# Nanobody substitutions against a bacterial VOC domain-containing protein

Target, a bacterial VOC domain-containing protein: MQIGTTSLLVDNQEKALQFYTELLGFNKKTDLMIGSDYRWLTVTASTAAGEVELLLQPMMFPEAKAYQETLYRVGSPFIAFRTANIQDDYERLKAAGVIFRMEPTKMEQGMVSSFFEDGCGNIIHLYQL

Starting nanobody, numbered sequentially rather than by an antibody scheme: QVQLVETGGGLVQPGGSLRLSCTASGYKFEWFGHNWVRQAPGKGLEWLSGIAPFNGYTYYVDSVKGRFTISRDNAKNTLYLQMNSLQPDDTAVYFCAREFFLEHIVLFDYWGQGTQVTVSS

Here is the predicted structure of the unmutated complex.
Amino acid sequence: MQIGTTSLLVDNQEKALQFYTELLGFNKKTDLMIGSDYRWLTVTASTAAGEVELLLQPMMFPEAKAYQETLYRVGSPFIAFRTANIQDDYERLKAAGVIFRMEPTKMEQGMVSSFFEDGCGNIIHLYQL
Amino acid sequence: QVQLVETGGGLVQPGGSLRLSCTASGYKFEWFGHNWVRQAPGKGLEWLSGIAPFNGYTYYVDSVKGRFTISRDNAKNTLYLQMNSLQPDDTAVYFCAREFFLEHIVLFDYWGQGTQVTVSS
Repeated sequence: MQIGTTSLLVDNQEKALQFYTELLGFNKKTDLMIGSDYRWLTVTASTAAGEVELLLQPMMFPEAKAYQETLYRVGSPFIAFRTANIQDDYERLKAAGVIFRMEPTKMEQGMVSSFFEDGCGNIIHLYQL
Repeated sequence: QVQLVETGGGLVQPGGSLRLSCTASGYKFEWFGHNWVRQAPGKGLEWLSGIAPFNGYTYYVDSVKGRFTISRDNAKNTLYLQMNSLQPDDTAVYFCAREFFLEHIVLFDYWGQGTQVTVSS
């Protein structure tokens, strides 16, 4: 058993797809219609086999929207992405116009953390071990 | 070095008011959330109020809503708690704590030494 798919709530799937592929450099993995009105849309951080798929999930209920808005309001990241070189990613993403809430900052036990906005309603935690 | 120092505690009569201050140093103040927590004699810690990093959204435990107001001055690296309509059961040591979010988890990673508030007739 493996974790194959995890989800991220987004306010607009096309906007999210553009951000995650064009700015973050992720790859569109799956894009198909389920039934008449649901788009199953995923991205992966690389093309390697067995990569976890990030599902760009539309908010289908008021409670999902309330949840995302609460996290954003209190400054809580929705999800974390690990990087091998946080400073390089920070500089590249900032130059590309990504809004950073916290520049790379050393945390306890050697972790370096940064927060950025995905423009889709979320704060993303970027960290280096 | 990260440091938080509370001031402004003291003795006050029931119905009175106090303003607590917490001065921070050693970090970018606006990047972190900050909170007030109290400990009454012989009791555990009770979270009272917080202010979010960046946008400064404020939130409170129900028992203090309308009586306590959290605020901050980012230029002075200072957190405040305005406490009105104080009652004897507000008697406690009041701490400020720095918060950091880890994916839906709040951590209070640095604390001040606390300031005593005593409400008695």

None of these binders was made or assayed; all structures and outcomes are predictions.

## H104→Q

The CDR3 substitution H104→Q was favored by the calculation over the starting design and became the parent. Like histidine, glutamine hydrogen-bonded to target Y67, lay against L71 and made a backbone hydrogen bond to S76. Its flexible amide side chain also reached the backbone of target F78, an added hydrogen bond that may explain the gain. Elsewhere, binder P53 met target G75.

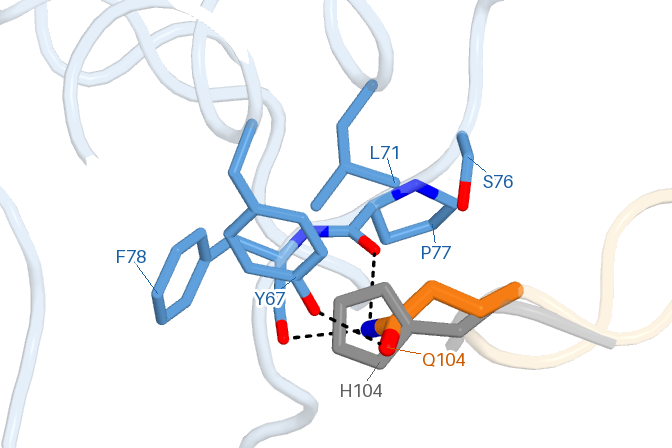
H104→Q near target Y67, L71, S76 and F78, with the old side chain gray, the new one orange and target residues blue. Dashes in these pictures mark polar contacts in a single prediction; the text counts only contacts that most of the models share.

## Y57→K + F101→R + Y110→L

The mutant Y57→K + F101→R + Y110→L was far inferior to the parent by the score. In the parent, Y57 had rested on target R73, F101 had covered target V74 and S76, and Y110 had hydrogen-bonded to target E108. Without these aromatic residues the binder could not be placed reliably, and no single substitution could be blamed.

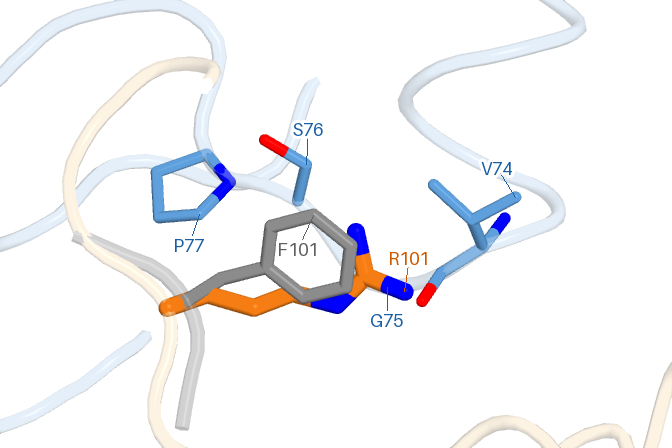
F101→R laid onto the parent's pose, beside target V74, G75, S76 and P77.

## Q104→W

Q104→W was predicted to be severely damaging. Glutamine had bonded to target Y67 and the F78 backbone, whereas the mutant had no dependable binding geometry. A rigid indole was probably too bulky for this site and unable to reproduce the amide's hydrogen bonds.

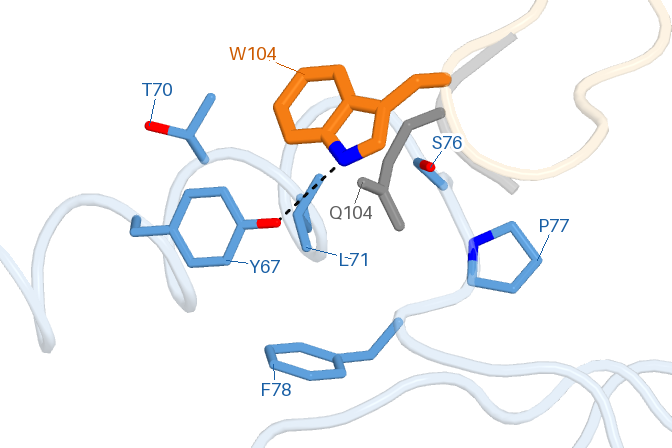
Q104→W among target Y67, T70, L71 and F78.

## F32→L

F32→L, in CDR1, underperformed the parent in silico. The phenylalanine had leaned on target M102, and the mutant's placement was uncertain. Aromatic rings pair well with methionine, so the smaller leucine may have been a poorer partner despite being hydrophobic.

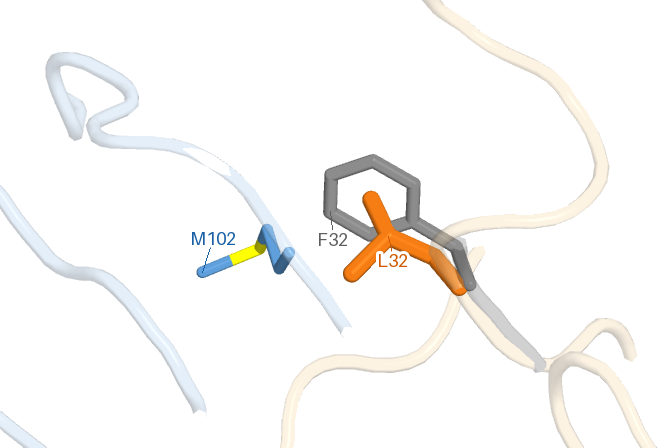
F32→L next to target M102.

## P53→Y

P53→Y, in CDR2, was superior by the score and was carried forward with Q104. Proline had touched only target G75. Tyrosine kept that contact, hydrogen-bonded to the G75 backbone and extended to target R101 and F115, plausibly filling space that proline had left open. Binder F54 also gained target Y72 and I123, and binder F100 gained target M111, although Q104 lost its backbone hydrogen bond to target S76.

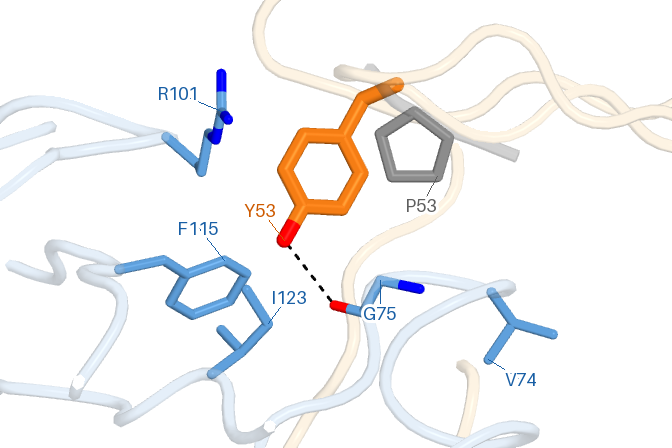
P53→Y with target G75, R101 and F115.

## F101→L

The calculation strongly disfavored F101→L. This CDR3 phenylalanine had lain along target V74, G75, S76 and P77, and no reliable complex emerged with leucine. Such small residues leave their backbone exposed, which may suit a flat ring better than a branched side chain.

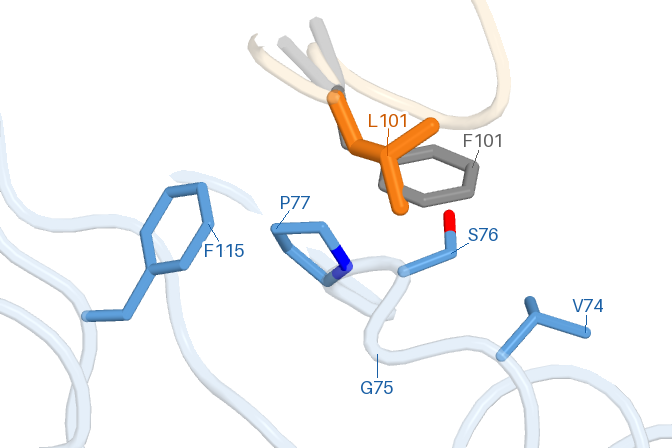
F101→L beside target V74 to P77 and F115.

## F100→N

F100→N underperformed the parent by a wide margin in silico. The ring had occupied a largely nonpolar patch formed by target M107, M111, S113 and F115. The mutant's position on the target was unresolved, but a short, polar asparagine would be expected to cover that patch poorly.

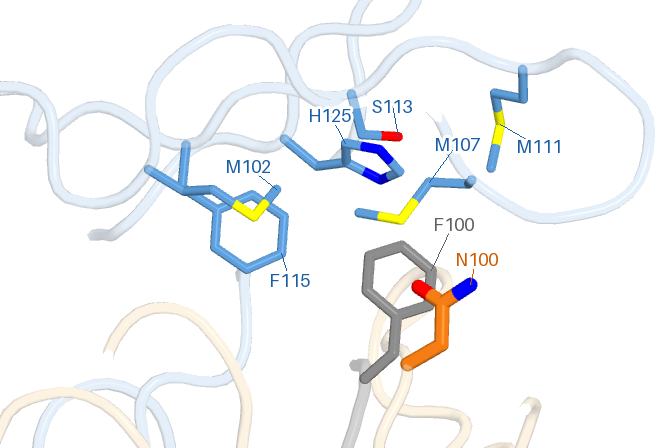
F100→N facing target M107, M111, S113 and F115.

## F54→I

F54→I was predicted to be advantageous and joined Y53 and Q104 in the parent. Isoleucine retained the contacts with target Y72 and R101 but no longer reached I123. Binder N55 and Q104 lost their hydrogen bonds to the target backbone at R73 and F78, respectively, and binder E103 left target I79. These losses did not explain the improvement, though a smaller side chain may have fitted more easily.

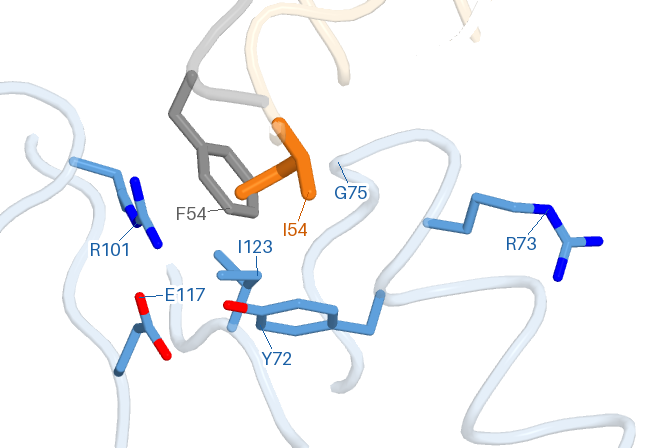
F54→I near target Y72, R101 and I123.

## F101→V + E103→W + D109→N

Together, F101→V + E103→W + D109→N were heavily disfavored by the calculation. Valine only grazed target G75, P77 and F115, where phenylalanine had covered V74 through P77. Tryptophan kept glutamate's contact with target A80 but lost the hydrogen bonds to H125 and S76, and N109 made no lasting contact. Binder F100 also lost target M111, while I54 and Y59 gained target G75 and R73, respectively. A looser CDR3 fit was a likely cause, though the substitutions' shares could not be separated.

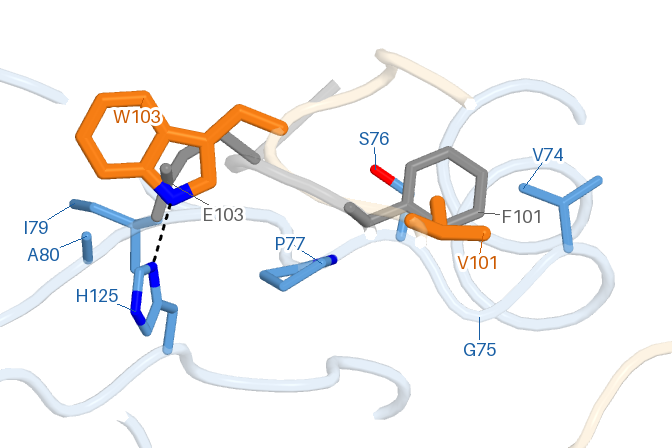
F101→V + E103→W with target V74 to P77, A80 and H125.

## F100→K

By the score, F100→K was far inferior to the parent. Lysine held none of the ring's contacts with target M107, M111, S113 and F115. Neighboring contacts shifted too: the backbone hydrogen bond to target S76 passed from binder E103 to L102, and binder F32 lost target M102. As with asparagine, the result suggested that this patch needed a hydrophobic partner.

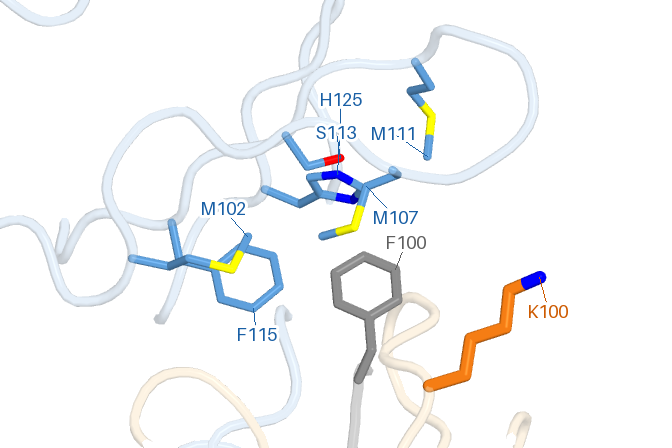
F100→K facing target M102, M107, M111, S113 and F115.

## I54→W

I54→W was predicted to be highly damaging. Tryptophan kept target Y72 and R101 and reached I123, as phenylalanine had. Binder N55 regained its hydrogen bond to the target R73 backbone, and the backbone bond to target S76 moved from binder E103 to Q104. The contacts offered no clear cause, but the order of isoleucine, then phenylalanine, then tryptophan suggested a penalty for bulk.

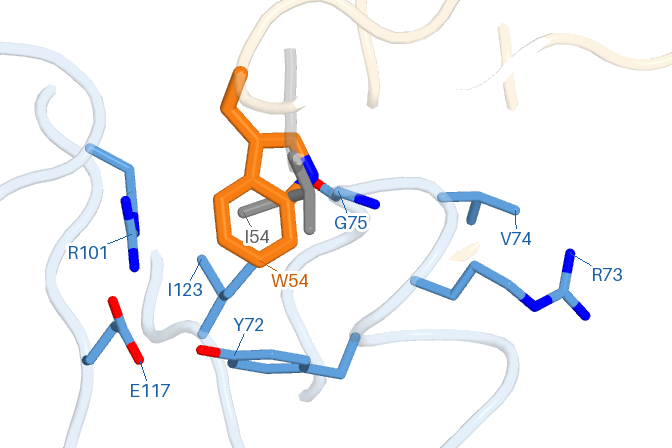
I54→W near target Y72, R73, R101 and I123.

## F101→I

F101→I underperformed in silico. Isoleucine still touched target V74, G75 and S76 but missed P77. Binder F100 lost target M111 and F115, and binder F32 lost target M102, despite some new contacts from binder residues 102 to 104. As with leucine, an aliphatic side chain seemed a poor replacement for the ring, although the penalty was smaller here.

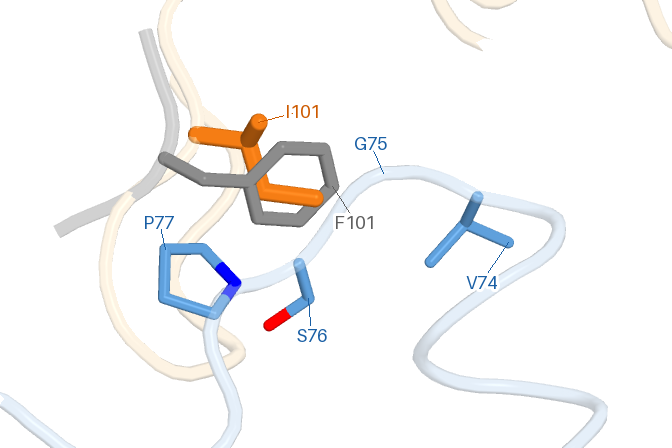
F101→I along target V74, G75, S76 and P77.

## Y53→H

The calculation disfavored Y53→H. Histidine preserved the contact with target G75 and the hydrogen bond to its backbone, but fell short of target R101 and F115. Binder Q104 recovered its bond to the target F78 backbone without making up the difference. Tyrosine's advantage therefore appeared to depend on its longer reach.

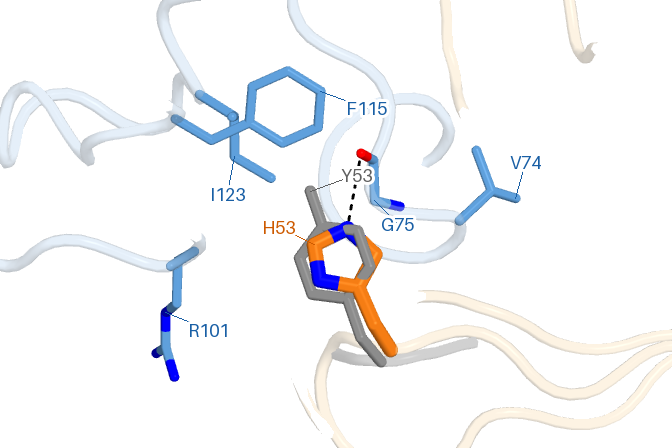
Y53→H with target G75, R101 and F115.

## W31→R + F100→I + Q104→W

The mutant W31→R + F100→I + Q104→W was greatly inferior by the score. It gave no trustworthy complex to compare with the parent, in which W31 had lain against target M102 and E103, F100 had covered the patch around target M107, and Q104 had bonded to target Y67. Q104→W had been very damaging alone in an earlier parent and might have sufficed here, so the other substitutions could not be judged.

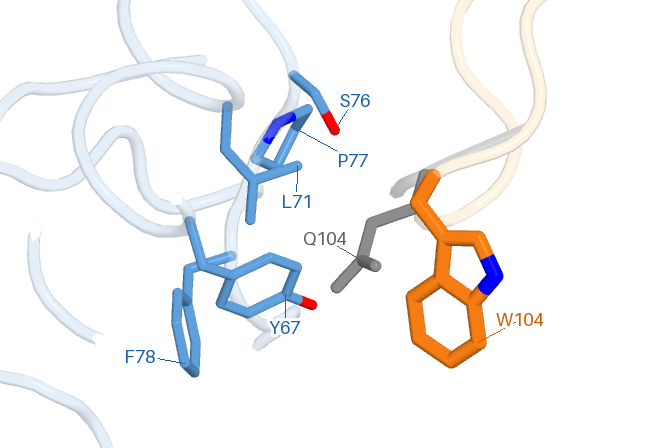
Q104→W from the combined mutant, laid onto the parent's pose near target Y67, L71 and F78.

## D109→K

D109→K was strongly disfavored by the calculation. Aspartate had only brushed target M107 and E108, yet the lysine mutant had no well-defined placement. The contacts did not account for this, particularly as a positive charge near target E108 might have seemed helpful.

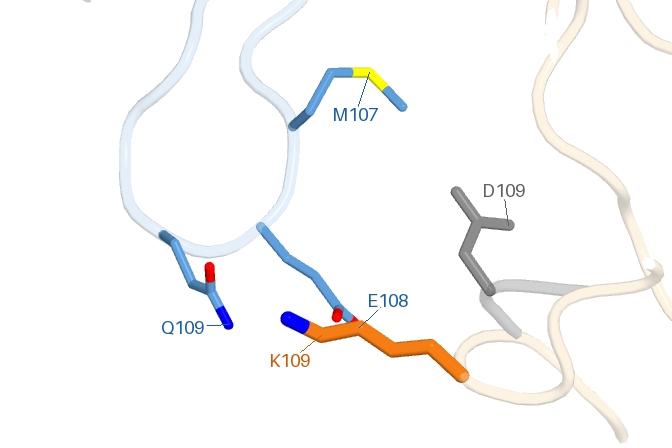
D109→K laid onto the parent's pose, beside target M107, E108 and Q109.

## D109→N

D109→N on its own was inferior to the parent by the score. Asparagine lost even the marginal contact with target M107 and E108, while binder F100 lost target M111 and binder F101 lost target P77. Taken with the lysine result, this suggested that aspartate's negative charge helped hold CDR3 in shape.

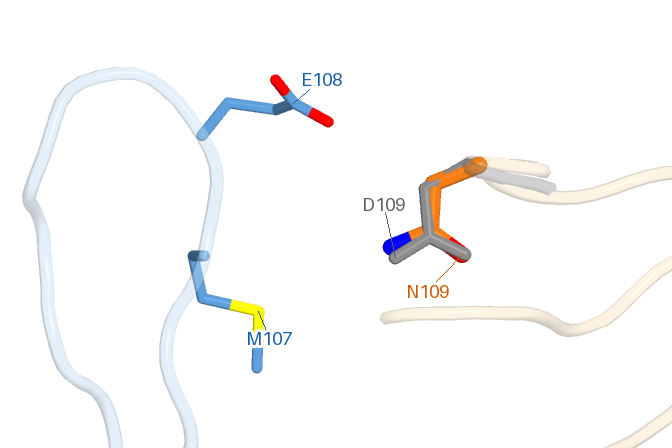
D109→N beside target M107 and E108.

## F101→H

F101→H was predicted to be tolerated, with about the same standing as the parent, which kept phenylalanine. Histidine lay over target V74, G75 and S76 and lost P77, but hydrogen-bonded to S76 and the V74 backbone. Binder E103 also lost target A80. Unlike leucine and isoleucine, histidine preserved a flat ring, and its polar bonds may have offset the reduced nonpolar contact.

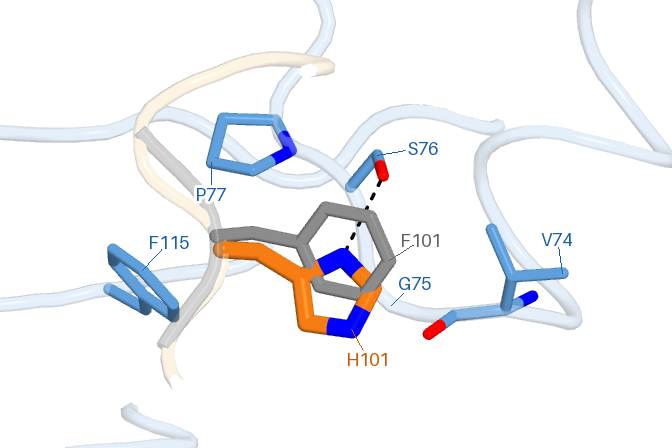
F101→H along target V74, G75, S76 and P77.

## E99→Q + L102→R + V106→P

The mutant E99→Q + L102→R + V106→P outperformed the parent in silico, and all three substitutions were kept. L102 had only skimmed target H125, whereas arginine lay against target M111, perhaps using its long aliphatic stem. Q99 lost glutamate's faint contact with target V74, and neither valine nor proline at 106 engaged the target steadily.

Binder F101 gained target F115 and Q104 regained its bond to the target F78 backbone. Binder E103 lost its packing against target A80 and H125 but kept the H125 hydrogen bond. Proline may have stiffened the loop, but no mutant isolated any of these substitutions.

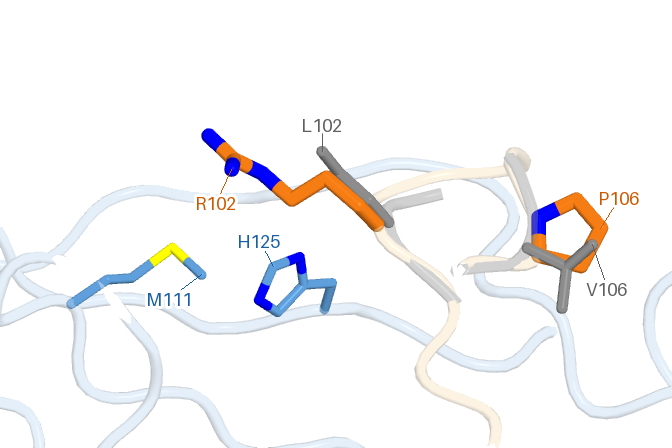
L102→R + V106→P with target M111 and H125.

## The resulting design

The best design carried P53→Y + F54→I + E99→Q + L102→R + H104→Q + V106→P. It was far superior to the starting nanobody by the score, and its interface was predicted with confidence.

Final sequence: QVQLVETGGGLVQPGGSLRLSCTASGYKFEWFGHNWVRQAPGKGLEWLSGIAYINGYTYYVDSVKGRFTISRDNAKNTLYLQMNSLQPDDTAVYFCARQFFREQIPLFDYWGQGTQVTVSS

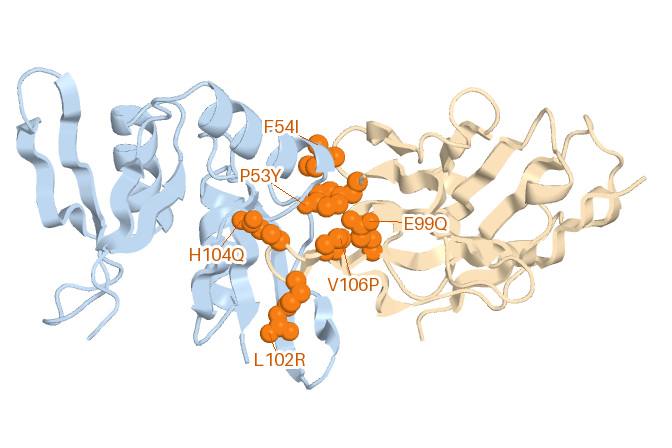
The whole final complex, with the target pale blue, the binder pale orange and side chains that differ from the start as orange spheres.

## What the predictions favored for this target

The predictions favored adjacent rings in CDR3. Binder position 100 was best as phenylalanine against target M107, M111, S113 and F115, and the polar and charged replacements tried were very costly. Position 101 preferred a flat ring, phenylalanine or histidine, along the target stretch beginning at V74, and disfavored leucine and isoleucine. Position 104 was best as glutamine, bonding to target Y67 and the F78 backbone. Binder E103 bonded to target H125 and S76, although it was never varied alone.

In CDR2, the calculation preferred a tyrosine at 53, long enough to span target G75, R101 and F115, beside a compact isoleucine at 54 against target Y72 and R101. In CDR1, W31 and F32 covered target M102, though only F32 was examined separately. Binder D109 was worth retaining despite its slight contact, and Q99, R102 and P106 were supported only as a set.

The predictions argued against tryptophan at binder positions 54 and 104, leucine at 32, histidine at 53, and neutralizing or reversing the charge at 109. Added contacts alone were an unreliable guide to predicted binding: at position 54, the side chain that touched the least of the target fared best.